The target is peptide deformylase from Jeotgalibacillus.

Target sequence: MNKFEIVKHPDEKLEQPCTKVTVFDQKLHNTLDQLFDLMMEHDGIGIAAPQAGITERIAIVYLDDETGIIEMMNPEIRLISGEETDVEGCLSFPGIFGEVPRTDLIELTAQDRNGKTFVMQADGYLSRAIQHEADHLDGVLFTSKVTRFIKEEELEALEEETT

Starting binder: MKLSKEEVEKKLDEYLDELKEKYSEGFTEEDDEEADRKIKEFLEEYGYYDSRINFIALYRLRQYFRLKGLGYGPPIF

Predicted starting complex, target first:
Amino acid sequence: MNKFEIVKHPDEKLEQPCTKVTVFDQKLHNTLDQLFDLMMEHDGIGIAAPQAGITERIAIVYLDDETGIIEMMNPEIRLISGEETDVEGCLSFPGIFGEVPRTDLIELTAQDRNGKTFVMQADGYLSRAIQHEADHLDGVLFTSKVTRFIKEEELEALEEETT
Amino acid sequence: MKLSKEEVEKKLDEYLDELKEKYSEGFTEEDDEEADRKIKEFLEEYGYYDSRINFIALYRLRQYFRLKGLGYGPPIF
């Protein structure tokens, strides 16, 4: 169905800095569509191109219907203020979760699929998702930023807290 | 008379709001399986079942609950 498969740790593609996107054509659009499908198939809220074996600065975040799909080519992040620590997982690290500190308020500058530059501010989970995916593009994995890994028994308790 | 894709999608959005209320106290793996069946049945009543539409709808429901702290397991970035 989808041609791409999730690249899993410890594949070296995950730690390879990505190259800038300079051509905004139908091939890029098809790649973005396939990345989005791959993300959803694996129940993720974000995906970066190296997770599909593509070492280009391409990432997608989909948090909810109100914010919509955020496609980011060549993202640059300016950290504005605040710090929050929360649990993160990653499509490339099945079953591994850890607490990661992230900046709360950021400014994202990126290009859309047509090469047009956009600027937006993000906070909360959206900011966290953007930082997580942007790190992938620099070859930085969330595990290098984890302050405390979540044990399996604790993960089961977290799943039960949803009531 | 057959509804357009856009009209079915609008009705599906309304149905997802109903499911959000139904599971408002928490959304378990078992609830996920039930919601999957309910969404399928909903789309079939409109004569418009498409496994991708069903899949996306269920994905949207899962993310809604996870982001509210009511889902099963933490969000996967």

All structures and binding outcomes described here come from computation, not measurement.

## Round 1: Phe77Tyr

Phe77Tyr, at the binder's C-terminus, increased predicted affinity and became the running best. Like phenylalanine, the tyrosine packed against target Glu88, Arg128, Ala129 and His132 and shared a backbone hydrogen bond with Gly89. It also reached target Ile45, suggesting a fuller fit, although binder Pro75 lost contact with target Tyr125.

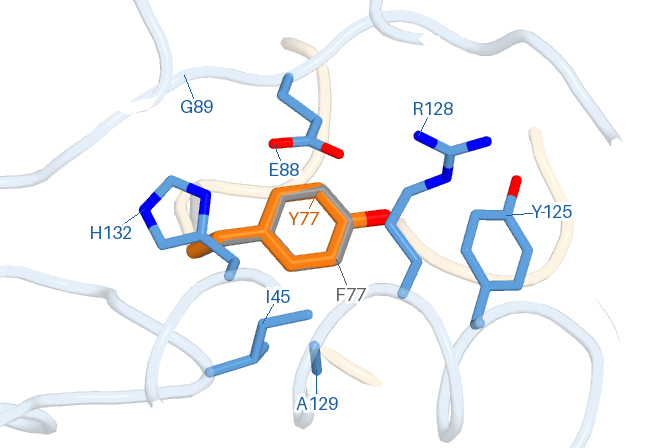
Phe77Tyr near target Ile45, Glu88 and His132, with the old side chain gray, the new one orange and target residues blue. The close-ups each come from a single predicted structure, whose polar contacts are dashed; some don't hold up in repeat predictions, and the text doesn't count them.

## Round 2: Tyr59Phe

Tyr59Phe, in the binder's third helix, left computed binding about level and was not kept. The ring stayed against target Met40 and Tyr62 but, lacking a hydroxyl, lost its hydrogen bond to the Gly44 backbone. New packing against target Asp43 may have compensated.

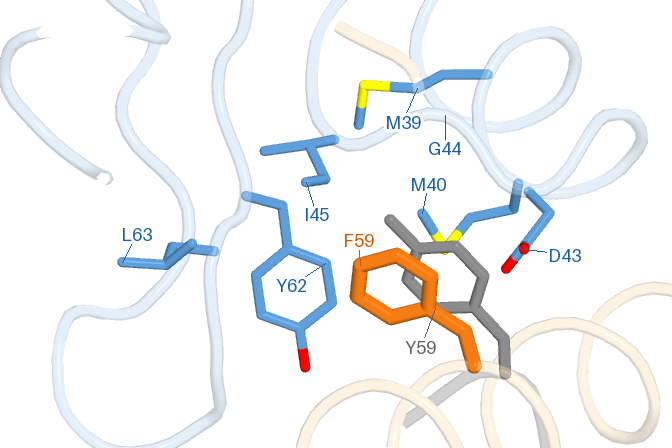
Tyr59Phe beside target Met40, Asp43, Gly44 and Tyr62.

## Round 3: Asn54Glu/Ile56Leu

Asn54Glu/Ile56Leu, both in helix 3, gave a predicted gain and was carried forward. Neither residue at position 54 made lasting contact with the target. Ile56 had touched target Met40, and leucine, which branches farther from the backbone, also reached Phe36. That hydrophobic packing is a plausible cause, though neither change was tested alone.

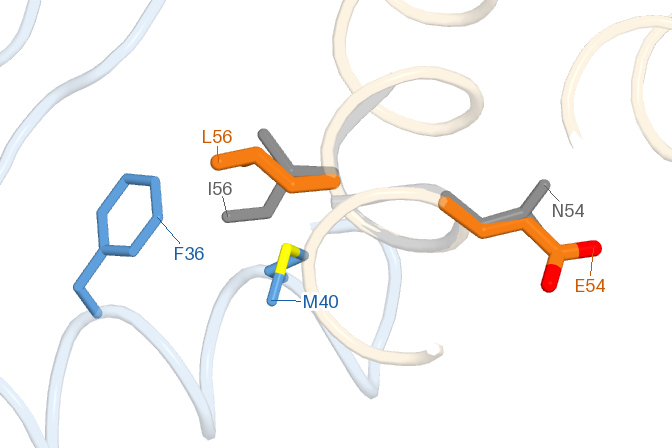
Asn54Glu/Ile56Leu, with target Phe36 and Met40.

## Round 4: Arg66Gln

With Arg66Gln, computed binding went down sharply, and the change was dropped. Arg66, late in helix 3, had formed a salt bridge with target Asp43. The variant could not be placed reliably on the target, suggesting that this acidic loop needs arginine's reach or charge.

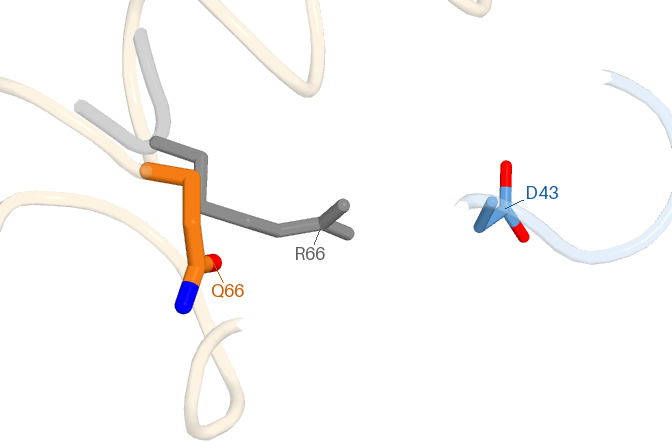
Arg66Gln beside target Asp43.

## Round 5: Arg52Lys/Tyr59Ser/Pro74Ala

Arg52Lys/Tyr59Ser/Pro74Ala scored far below the running best in predicted binding and was discarded. Arg52 had paired with target Asp37, Tyr59 had packed on Met40, Asp43 and Tyr62, and Pro74, in the binder's tail, had rested on Phe97. The smaller side chains may have given up too much packing, but no dependable complex emerged and the blame cannot be divided.

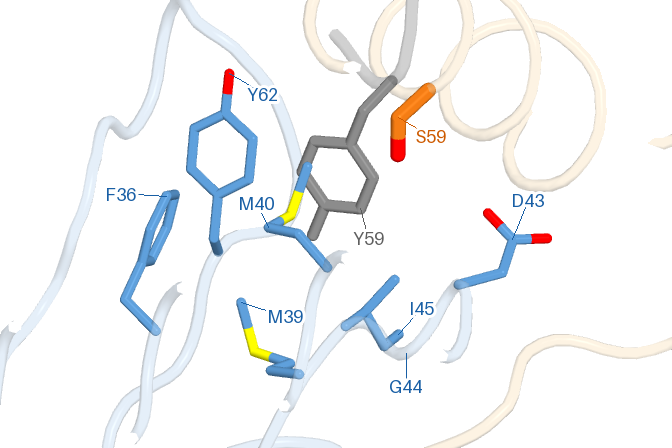
Tyr59Ser among target Met40, Asp43, Gly44 and Tyr62.

## Round 6: Phe55Arg/Leu67Glu/Tyr77Phe

Phe55Arg/Leu67Glu/Tyr77Phe made little difference to predicted affinity, so the running best stood. In helix 3, Arg55 only grazed target Met40 and Glu41, where phenylalanine had packed. Glu67 kept leucine's contact with target Leu63 but lost Tyr125 and brought a negative charge near Asp64. Phe77 held the tyrosine's contacts and added target Tyr125. Opposing effects may have cancelled.

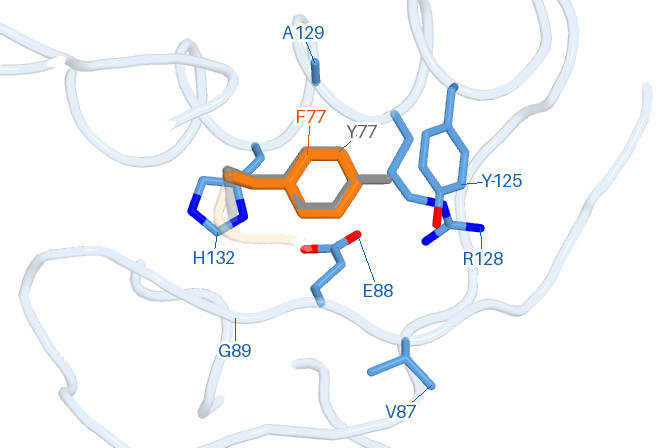
Tyr77Phe among target Glu88, Tyr125, Arg128 and His132.

## Round 7: Lys20Glu/Arg52Gln

A large predicted loss followed Lys20Glu/Arg52Gln, which was set aside. Lys20, in helix 1, had brushed target Asp65, and Arg52, early in helix 3, had formed a salt bridge with target Asp37. The variant's position on the target was uncertain. Both changes made the binder more negative opposite acidic residues, and either could have been responsible.

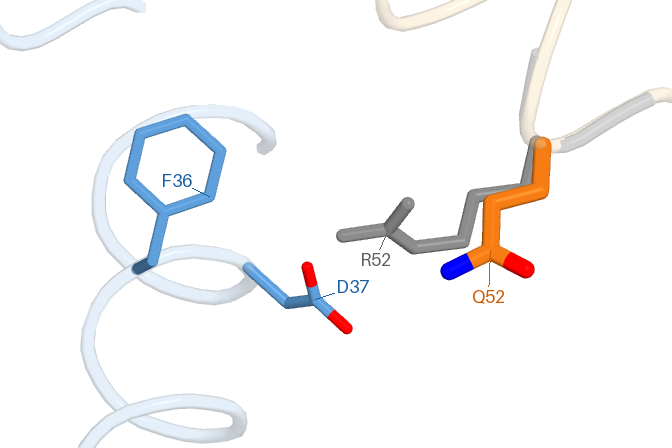
Arg52Gln near target Phe36 and Asp37, with the variant laid onto the earlier design's pose.

## Round 8: Tyr59Phe

Tyr59Phe, now on the design containing Glu54 and Leu56, was predicted to impair binding and was not adopted. The ring retained its packing and added target Met39 and Gly44, but again lost the hydrogen bond to the Gly44 backbone. Given the level result in round 2, the hydroxyl's value seems to depend on the surrounding design.

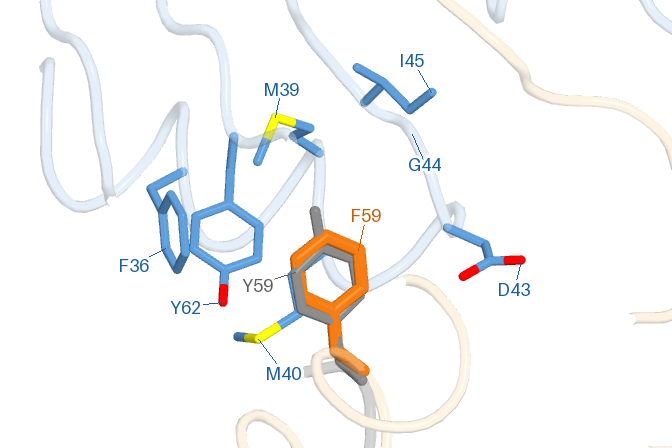
Tyr59Phe among target Met39, Met40, Gly44 and Tyr62.

## Round 9: Lys20Arg/Arg66Glu

Predicted affinity decreased steeply with Lys20Arg/Arg66Glu, and the pair was dropped. No trustworthy binding arrangement was found. Position 20 kept its positive charge, having only skimmed target Asp65, whereas position 66 swapped the salt-bridge partner of target Asp43 for a like charge. Since replacing Arg66 alone had been so costly, that change is the likelier cause.

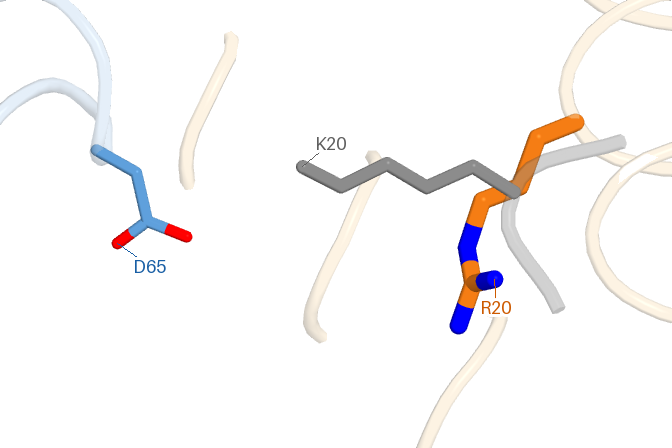
Lys20Arg near target Asp65.

## Round 10: Tyr59Arg

Tyr59Arg brought a large predicted loss and went no further. Arginine still packed on target Met40 and Tyr62 and hydrogen-bonded to the backbones of Gly44 and Tyr62, though it no longer packed on Asp43. These contacts hardly explain so large a drop; perhaps a flexible, charged chain fills this site less well than a ring.

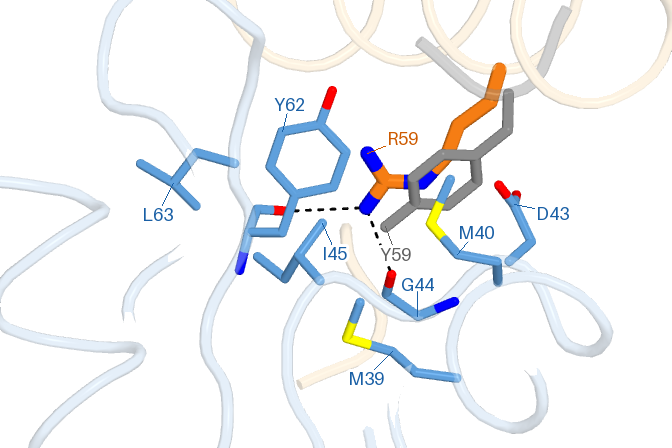
Tyr59Arg among target Met40, Asp43, Gly44 and Tyr62.

## Round 11: Phe55Arg

On its own, Phe55Arg scored above the running best in computed binding and was kept. Phenylalanine had packed on target Met40 and Glu41, while arginine scarcely touched Met40, so local contacts do not explain the gain. Added positive charge may suit this acidic surface. Elsewhere, binder Pro75 gained a backbone hydrogen bond with target Gly89. In hindsight, the other changes in round 6 probably masked the benefit.

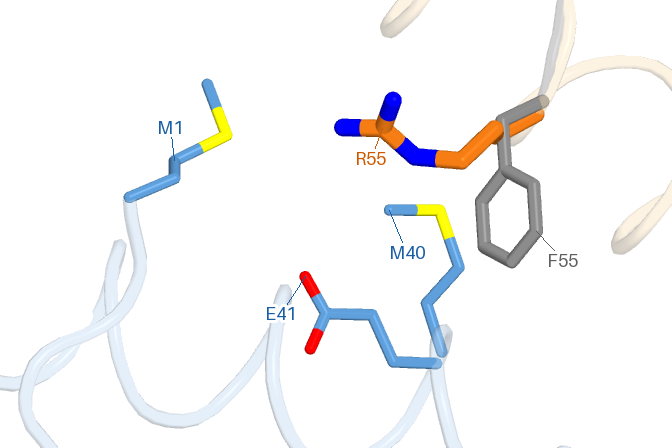
Phe55Arg beside target Met40 and Glu41.

## Round 12: Arg52Tyr/Ile76Arg

Computed binding held steady with Arg52Tyr/Ile76Arg, and neither change was taken up. Tyr52 traded the salt bridge to target Asp37 for a hydrogen bond and packed on Asp37 and Met40, so a charge there appeared dispensable. In the tail, Arg76 kept isoleucine's backbone hydrogen bond with target Ile45 and its packing on Leu91 and Phe97, but lost Cys90.

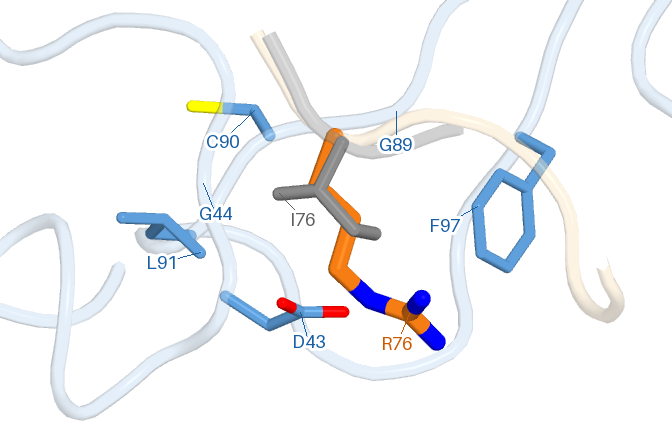
Ile76Arg near target Cys90, Leu91 and Phe97.

## Round 13: Leu58Ser/Ile76Arg

Leu58Ser/Ile76Arg lowered predicted affinity and was not retained. Arg76 again lost target Cys90, and binder Arg66 lost a hydrogen bond to the target's Asp43 backbone. Position 58 had no stable target contact with either residue, but serine could weaken helix 3 or its packing within the binder. The two effects could not be separated.

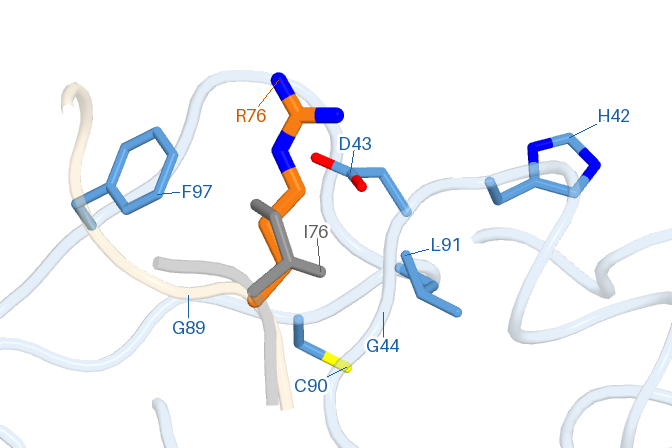
Ile76Arg beside target Gly89, Cys90, Leu91 and Phe97.

## Round 14: Arg37Glu/Arg52Tyr/Leu67Met

Arg37Glu/Arg52Tyr/Leu67Met was predicted to improve binding and became the running best. Position 37, in the binder's second helix, made no persistent target contact before or after. Tyr52 again hydrogen-bonded to target Asp37 and packed on Met40. The longer, more flexible Met67 kept leucine's contacts with target Leu63, Asp64 and Tyr125 and added Ile45. Binder Tyr59 also reached target Phe36. Broader packing may explain the gain, though no single change can be credited.

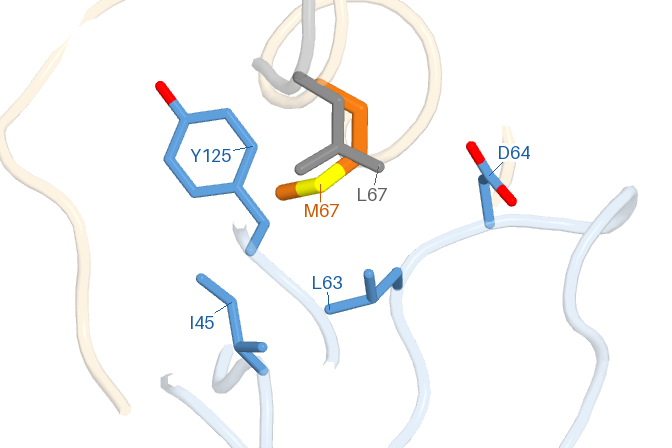
Leu67Met among target Ile45, Leu63, Asp64 and Tyr125.

## Round 15: Arg60Glu

Computed binding went down with Arg60Glu, so the arginine stayed. From the middle of helix 3, it had packed against target Asp65 and formed a salt bridge with it. Glutamate put a like charge there instead, probably turning attraction into repulsion.

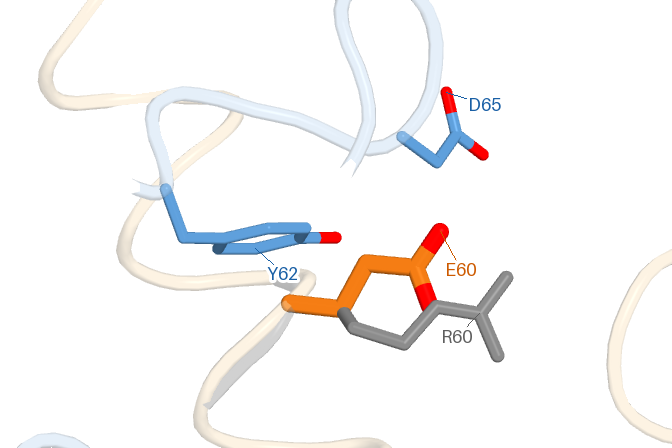
Arg60Glu near target Tyr62 and Asp65.

## Round 16: Gly73Phe

Gly73Phe, in the tail, left predicted affinity essentially unchanged and was not kept. Glycine had lightly touched target Glu159, whereas the ring packed on Asp43, and binder Arg55 gained hydrogen bonds to the target backbone at Met40 and Glu41. The bulk was apparently tolerated, but the extra contacts brought no clear benefit.

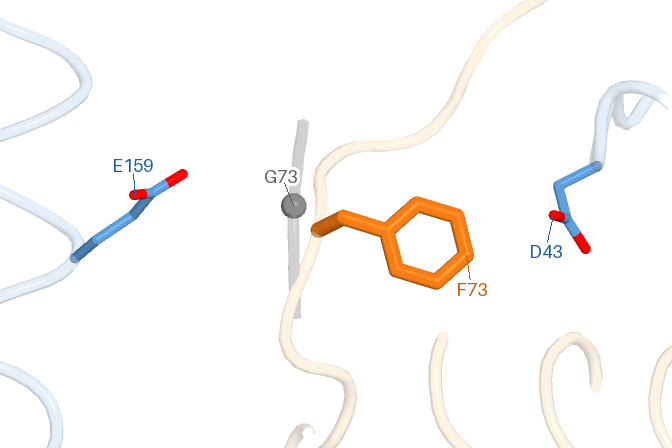
Gly73Phe, with target Asp43 and Glu159.

## Round 17: Gly69Tyr

Gly69Tyr, in the loop just after helix 3, produced a predicted loss and was dropped. Glycine had made no regular target contact, and tyrosine only brushed target Asp86, Val87, Tyr125 and Thr162. Binder Lys20 gained a salt bridge with target Asp65, but binder Tyr59 and Gln63 lost their contacts with target Phe36 and Tyr62, respectively. The turn may need glycine's backbone freedom.

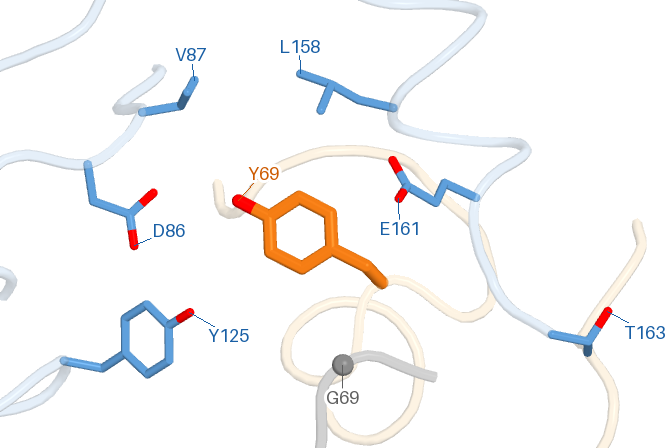
Gly69Tyr near target Asp86, Val87 and Tyr125.

## What the target wants from a binder

The best design overall came from round 14. It carried Arg37Glu/Arg52Tyr/Asn54Glu/Phe55Arg/Ile56Leu/Leu67Met/Phe77Tyr and had a confidently modelled interface, with predicted binding far above that of the start.

Final binder: MKLSKEEVEKKLDEYLDELKEKYSEGFTEEDDEEADEKIKEFLEEYGYYDSYIERLALYRLRQYFRMKGLGYGPPIY

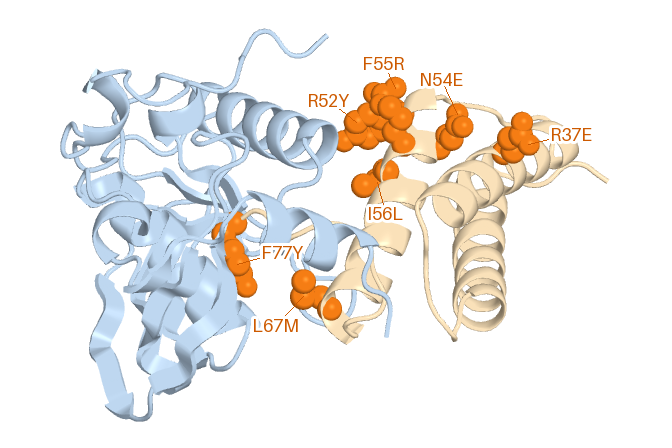
The final complex, with the target pale blue, the binder pale orange and side chains that differ from the start as orange spheres.

The predictions favor a helix that combines hydrophobic packing with positive charge. Binder Tyr52, Leu56 and Tyr59 cover target Met40 and its neighbors, with the Tyr59 hydroxyl reaching the Gly44 backbone, while binder Met67 rests on target Ile45, Leu63 and Tyr125. Binder Arg60 pairs with target Asp65, and binder Arg62 and Arg66 engage target Asp43, by a salt bridge and a hydrogen bond to its backbone, respectively. Binder Gln63 bonds to the target backbone at Tyr62 and Leu63. At binder position 55, arginine is preferred to phenylalanine despite little contact.

In the tail, the predictions favor nonpolar Pro74 and Ile76 against target Phe97, and a terminal tyrosine beside target Arg128 and His132, with backbone hydrogen bonds to target Ile45 and Gly89. They weigh against replacing the binder's Arg66, placing acids opposite the target's aspartates, losing the tyrosine at binder position 59, or putting a bulky ring in place of binder Gly69.